A phenylalanine on one strand of 2-isopropylmalate synthase from Methanosarcinales is the landmark of this site, with aliphatic side chains around it and an acidic helix alongside. The binder is a nanobody. All structures and binding effects below, however plausible, are computed rather than measured.

Target: MGKGSKREQAITLKEVSVMTGNIITPTAAVKAIIDGEEHIEANTGVGPVDAALGTLESMLGERFKVKIRDFKIAAISGGSDALAEVIIGVEDENGRTVTARAAREDIVMASVEAFVTGINRLISIDR

Starting nanobody: EVQLVESGGGLVQAGGSLRLSCVASGIPVRSRILAWYRQPPGNERDWVATIYREILSYADSVKGRFTVSRDNAKNTLYLQMNSLEPEDTATYYCWDLNSKIWGQGTLVTVSS

Structure prediction before any mutation:
């Protein structure tokens, strides 16, 4: 029980909303529980995925410094029913890396879930 | 409004090199999440490489042989393919994650 996932200051994703349009700067608002406390932040990006990931990076910057090292988008077919599988490599300050994945019809949610999973794995490794 | 046009495909001998281009219009390539995919004959479309910010990601089968890059002045995404193998034979597509727009593809045939 050395990992202590229930005792870790893990990130629990609560809400993600994105706004984009033809002439609207993409934005994302994220609500997450970090260290048992609720945090809400919103940021812009060059697209909805970038806005969402950048918001998460900003929310964690002071608590846990991470970098995205790989961003793979697998299992995309040409159909409207296709799942987007996102695989993200995440690196901590010590150079340790983990790879996490998520699959959703919504690529924004797949990206955010994969990133949060990777962050939580890095946190549990340090235990 | 978003359009991606691939070029640079052709027939090449194993061990050879090709550089593919993807000219974008309607989007600036400098900050977008852009990817190269390939579809081998009779198979599904496979991920090859992604460029996102300064992050360059590659499929294991091409790592060390392929390099993705972009030229912001020409609004063009590139895929440099070295040490080509017959297994690299496919139609190559560029793709923009935000718009979900694909290019029309460019055929690469690697003969042994």
């Amino acid at each position: 029980m050395g990992k202590g996932s229930k005792r870790e200051q893990a990130i629990t994703l609560k809400e993600v909303s994105v706004m984009t349009g033809n002439i609207i700067t993409p934005t994302a608002a994220v609500k997450a529980i970090i260290d048992g406390e609720e945090h809400i932040e919103a940021n812009t990006g060059v697209g909805p995925v970038d806005a969402a990931l950048g918001t998460l990076e900003s929310m964690l910057g002071e608590r846990f410094k991470v970098k995205i090292r790989d961003f793979k988008i697998a299992a995309i077919s040409g159909g409207s029913d296709a799942l987007a599988e996102v695989i993200i490599g995440v690196e901590d300050e010590n150079g340790r890396t983990v790879t996490a994945r998520a699959a959703r019809e919504d690529i924004v949610m797949a990206s955010v879930e994969a990133f949060v999973t990777g962050i939580n794995r890095l946190i549990s490794i340090d235990r | 409004e978003v359009q991606l046009v691939e070029s640079g495909g052709g027939l090449v001998q194993a061990g050879g090199s090709l550089r593919l281009s993807c000219v974008a219009s309607g989007i600036p390539v400098r900050s977008r999440i852009l990817a190269w995919y390939r579809q081998p004959p009779g198979n599904e479309r496979d991920w090859v490489a992604t460029i996102y910010r300064e992050i360059l990601s590659y499929a294991d089968s091409v790592k060390g042989r392929f390099t993705v890059s972009r030229d912001n002045a020409k609004n063009t995404l590139y895929l440099q393919m070295n040490s080509l193998e017959p297994e690299d034979t496919a139609t190559y597509y560029c793709w923009d994650l935000n718009s979900k727009i694909w290019g029309q593809g460019t055929l690469v045939t690697v003969s042994s």

Numbering is sequential along each chain, with no antibody scheme. The landmark is target F71, which binder I33 and Y52 touch at the start. CDR2 spans its strand and the helix bearing target D50 and E57, while CDR3 reaches target P48, V49, I73 and I107. Each candidate is built on the template, the best design so far, and its substitutions carry forward only if it replaces that template.

## Candidate 1

The Y52->F + R53->K variant is predicted to bind worse. In CDR2, phenylalanine keeps the ring against target L53 and F71 but lacks the hydroxyl that bonds to D50. Arginine forms salt bridges with target D50 and E57, whereas lysine bridges only to D50. These losses probably outweigh a new hydrogen bond from binder K100 to the target's E105 backbone.

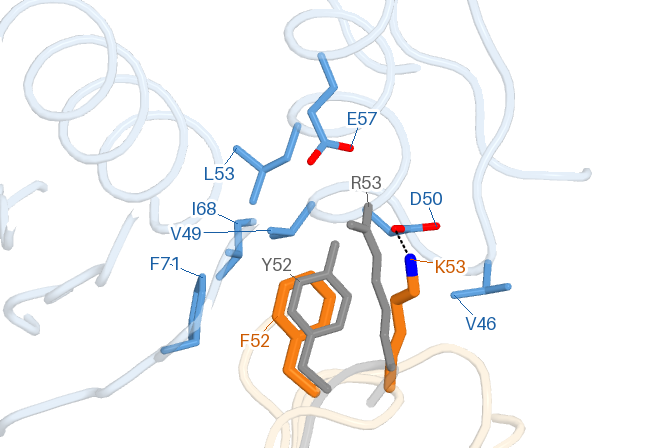
Y52->F + R53->K near target D50, E57 and F71, with old side chains gray, new ones orange and target residues blue. Throughout, dashed lines are the polar contacts of just the one model drawn; some don't hold up in repeat predictions, and the text doesn't count them.

## Candidate 2

Following Y52->F + L97->N, the modelled complex shows impaired binding. In CDR3, L97 lies against target V49, I73 and I107, while asparagine retains only I107. A polar amide likely suits this greasy patch poorly, and binder F52 again forgoes the bond to target D50.

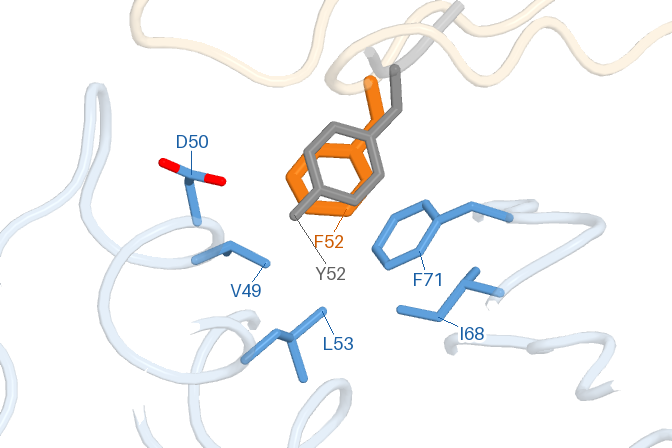
Y52->F beside target V49, D50, L53 and F71.

## Candidate 3

Relative to the template, Y52->F + N98->E strengthens the predicted association, and both substitutions carry forward. CDR3 position 98 trades a hydrogen bond to the backbone of target V46 for one to V49, and now touches V49 and I107 as well as P48. Target V49 sits at the start of a helix, where exposed backbone amides generally welcome a carboxylate. Since Y52->F also appears in both losing candidates, the glutamate is the likelier contributor, though it is not tested alone.

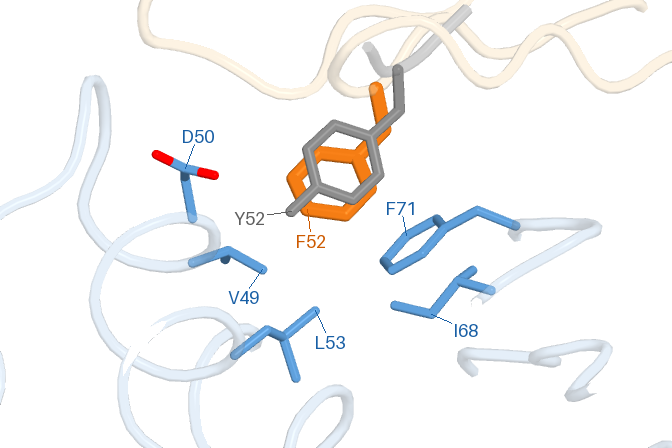
Y52->F among target V49, D50, L53 and F71.

## Candidate 4

As for R53->H + S57->K, the nanobody is expected to bind far worse, and it cannot be placed reliably on the target. The template's CDR2 suggests why. Histidine, shorter and mostly neutral, is a poor stand-in for an arginine paired with target D50 and E57. Lysine may not fit where serine bonds to target D70 and the F71 backbone.

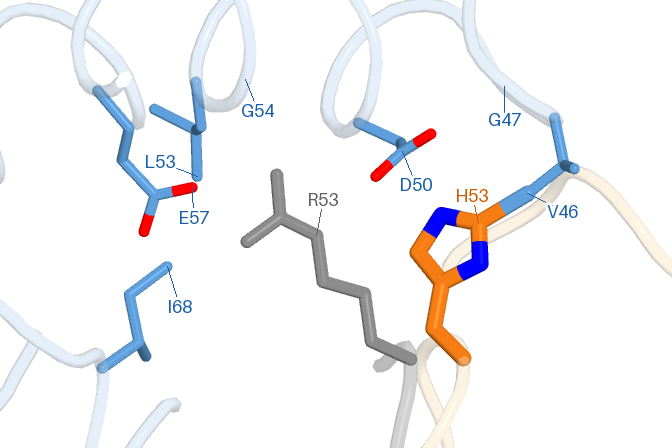
R53->H near target D50, G54 and E57.

## Candidate 5

Given I55->R + K100->Y, the model expects greatly diminished binding and offers no trustworthy complex. In CDR2, I55 rests on target I68 and D70, and in CDR3, K100 bonds to the target's E105 backbone. Arginine might seem to suit the aspartate, but it sacrifices a nonpolar side chain, while tyrosine removes lysine's amine. Either change could be responsible.

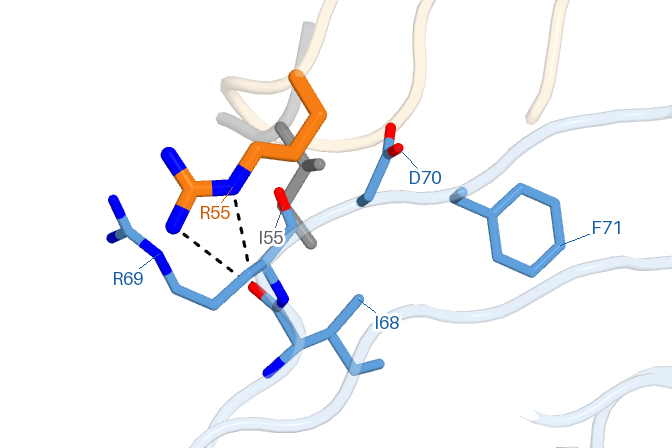
I55->R beside target I68, R69 and D70.

## Candidate 6

The computed verdict on I55->Q + E98->G is strongly detrimental, with the binding geometry left uncertain. Glutamine brings a polar group to the contact with target I68. Glycine removes the side chain that meets target P48 and V49, and may also loosen CDR3.

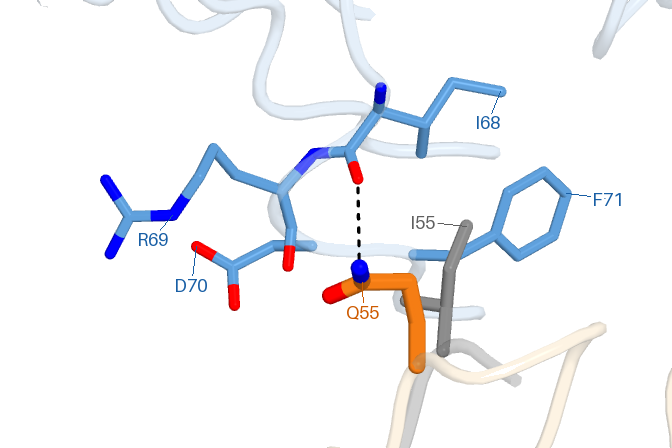
I55->Q beside target I68, D70 and F71.

## Candidate 7

Following I33->V + S57->K, predicted binding is severely impaired, and no dependable arrangement emerges. Valine trims a CDR1 side chain that touches target V49 and F71. Lysine again replaces the serine bonded to the target strand, which makes it the stronger suspect.

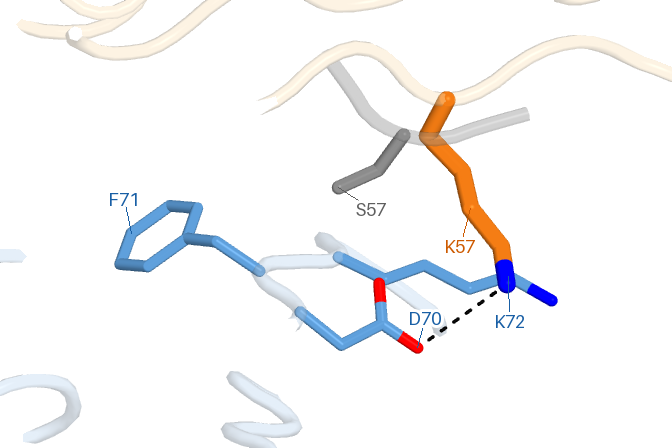
S57->K near target D70, F71 and K72.

## Candidate 8

Relative to the template, I55->F + L97->F strengthens the modelled association, and this candidate takes its place. F55 extends along the target strand, adding R69 and F71 to its contacts with I68 and D70, while F97 keeps leucine's partners, target I73 and I107.

The nanobody also shifts. Its P28 and S31 reach target V46, and its S57 loses the hydrogen bonds to the strand. Broader packing appears to repay that loss, although the two rings' contributions cannot be separated.

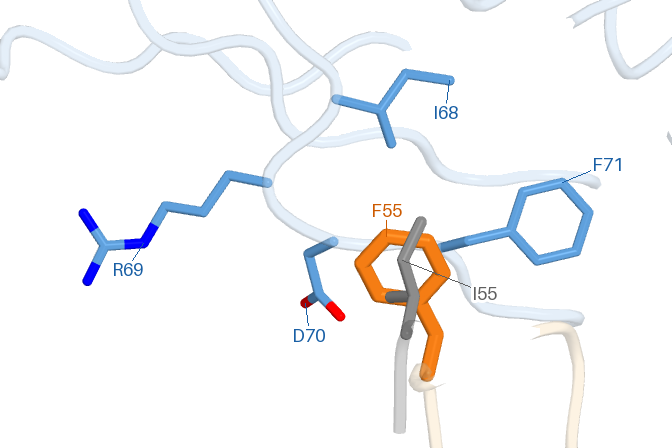
I55->F along target I68, R69, D70 and F71.

## Candidate 9

With R32->K + R53->K + F55->L, the nanobody ends up binding far worse in the prediction, without a credible placement. R32 in CDR1 only grazes the target, so suspicion falls on CDR2. Lysine may miss target E57, as in candidate 1, and leucine offers the strand less surface than phenylalanine.

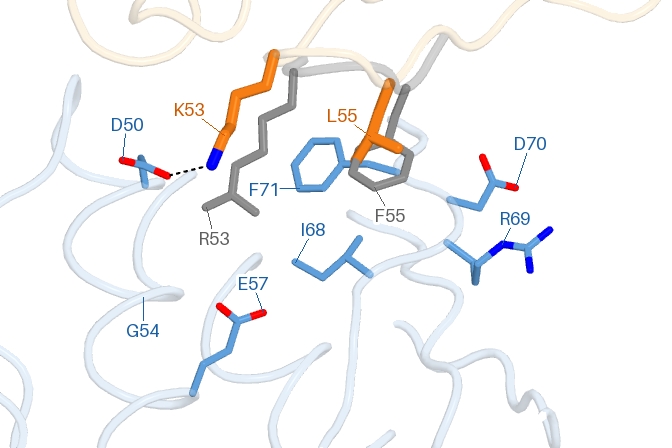
F55->L + R53->K near target D50, E57, I68 and F71.

## Candidate 10

Given P28->N + S31->A + I33->V, the model expects improved binding, and all three CDR1 substitutions join the template. Each keeps its target partners: V46 for N28, V46 and D50 for A31, and V49, F71 and I107 for V33. The contacts therefore do not explain the gain. Valine's acceptance here does add to the suspicion against S57->K in candidate 7.

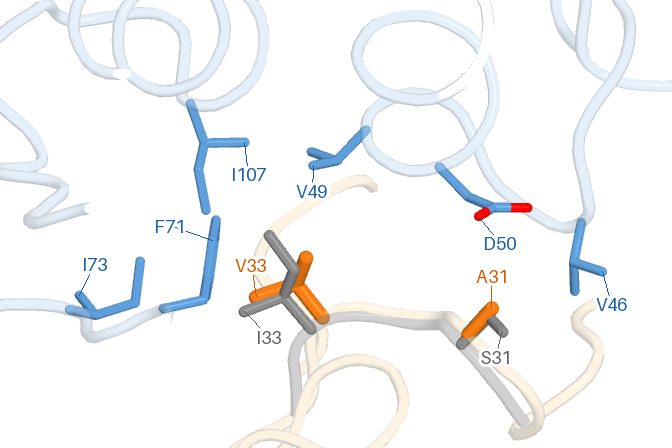
I33->V + S31->A near target V46, V49, D50 and F71.

## Candidate 11

The R30->L + T50->A variant is computed to be highly detrimental. In CDR1, leucine touches target V46 just as arginine does, and in CDR2, alanine makes firmer contact with target I73 than threonine. Binder E1 loses a backbone hydrogen bond to target N22, but the contacts hardly account for so large a drop.

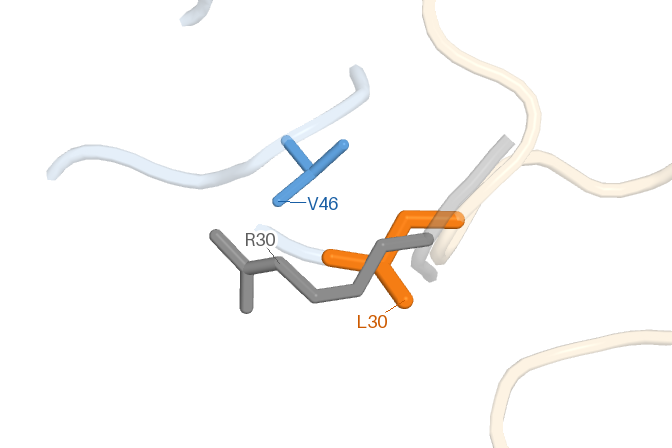
R30->L beside target V46.

## Candidate 12

Following A31->G + R32->K + F52->H, the modelled complex shows much poorer binding. Glycine gives up alanine's packing against target V46 and D50, and lysine stays peripheral. Histidine keeps target V49 and F71 but loses D50 and L53, while neighbouring binder R53 loses its bonds to target E57 and the D50 backbone. The grip on the helix seems to loosen as a whole.

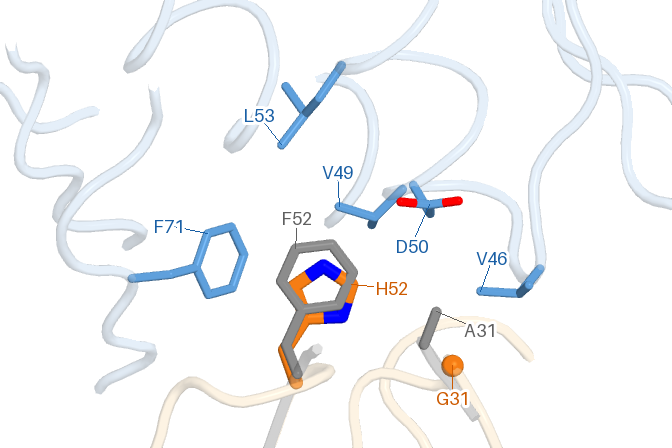
F52->H + A31->G near target V46, D50, L53 and F71.

## Candidate 13

Relative to the template, F52->S + S57->G + F97->L greatly weakens the predicted association, leaving no reliable structure. The substitutions remove one ring from target V49, L53 and F71, another from I73 and I107, and the serine touching target K72. Earlier templates accommodate L97, so the CDR2 changes are the likelier causes.

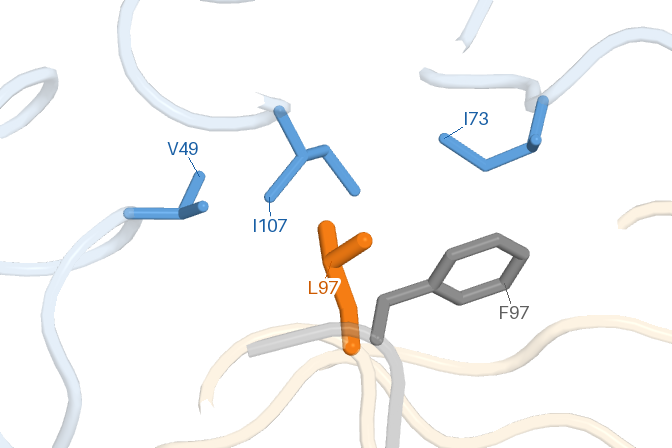
F97->L, laid onto the template's pose, near target V49, I73 and I107.

## Candidate 14

As for F55->W + S57->A, the nanobody is expected to bind far worse. Yet tryptophan retains target I68 through F71 and adds a hydrogen bond to the R69 backbone, and alanine still touches target K72. Only the contact of framework W47 with target A75 disappears, leaving the result largely unexplained. An extra hydrogen bond does not guarantee a better design.

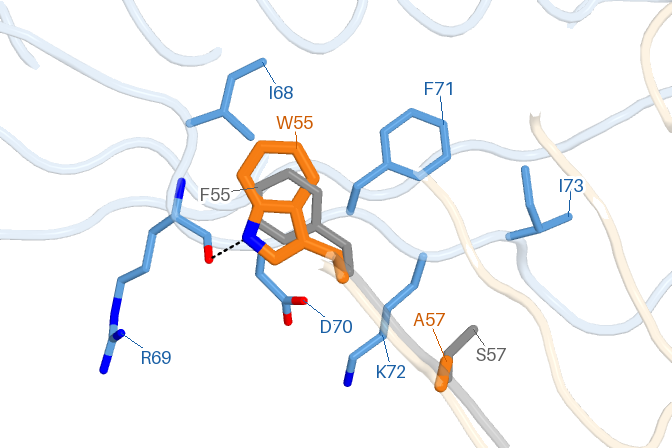
F55->W + S57->A along target I68 through I73.

## Candidate 15

Given R32->H + V33->Y + E98->V, the model expects sharply diminished binding and cannot settle on a complex. Binder R32 has little contact to lose. Tyrosine, however, may crowd valine's place against target V49, F71 and I107, and a valine at binder position 98 has no side-chain group to bond with the target's V49 backbone.

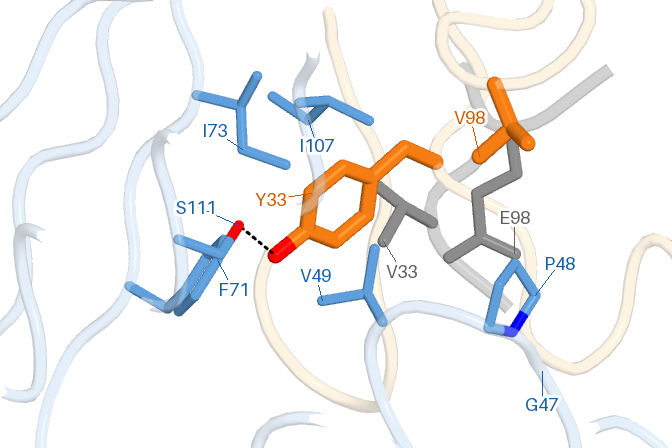
V33->Y + E98->V near target P48, V49, F71 and I107.

## Candidate 16

For V33->Y + F52->M + F97->T, the predicted verdict is strongly detrimental, with no convincing binding mode. All three positions face the hydrophobic surface formed by target V49, L53, F71, I73 and I107. Adding a ring in CDR1 while removing rings from CDR2 and CDR3 plausibly spoils the match in shape.

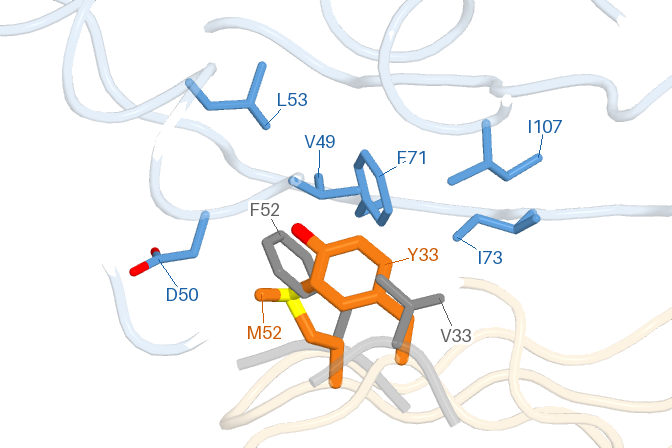
V33->Y + F52->M near target V49, L53, F71 and I107.

## Candidate 17

Following R32->K + V33->W, computed binding is heavily impaired. Lysine remains marginal, while tryptophan keeps valine's partners and adds target I73 and V86. Meanwhile, binder E1, N28 and A31 lose contact with target N22, V46 and D50, respectively. The bulky ring may gain its reach by displacing nearby parts of the binder.

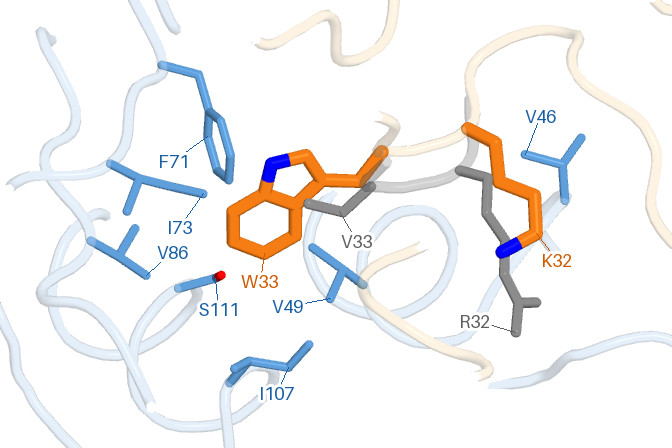
V33->W + R32->K near target V46, F71, I73 and V86.

## What the predictions favor

Candidate 10 is the best design overall and is predicted to bind far better than the start. It carries P28->N + S31->A + I33->V + Y52->F + I55->F + L97->F + N98->E.

Final nanobody: EVQLVESGGGLVQAGGSLRLSCVASGINVRARVLAWYRQPPGNERDWVATIFREFLSYADSVKGRFTVSRDNAKNTLYLQMNSLEPEDTATYYCWDFESKIWGQGTLVTVSS

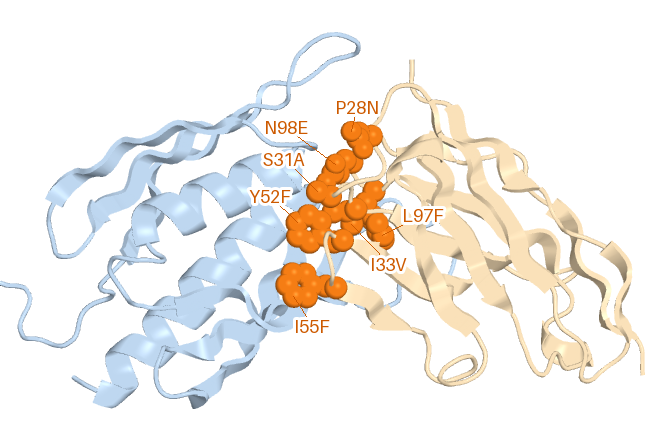
The final complex, with the target pale blue, the binder pale orange and side chains that differ from the start as orange spheres.

The predictions favor a hydrophobic centre. Binder F52 and a compact V33 cover target V49 and F71, binder F55 lies along the strand from target I68 to F71, and binder F97 meets target I73 and I107. Polar anchors complete the fit: arginine at binder position 53 for target D50 and E57, and glutamate at 98 for the backbone at the start of that helix. In CDR1, N28, R30 and A31 gather around target V46.

Because substitutions always come in groups, the warnings are inferences. On the binder, the predictions disfavor large rings at 33, lysine at 57, polar replacements for the rings at 52, 55 and 97, and loss of R53 or E98. They favor side chains sized to each patch, since candidates with tryptophan at 33 or 55 fare far worse despite the contacts it adds.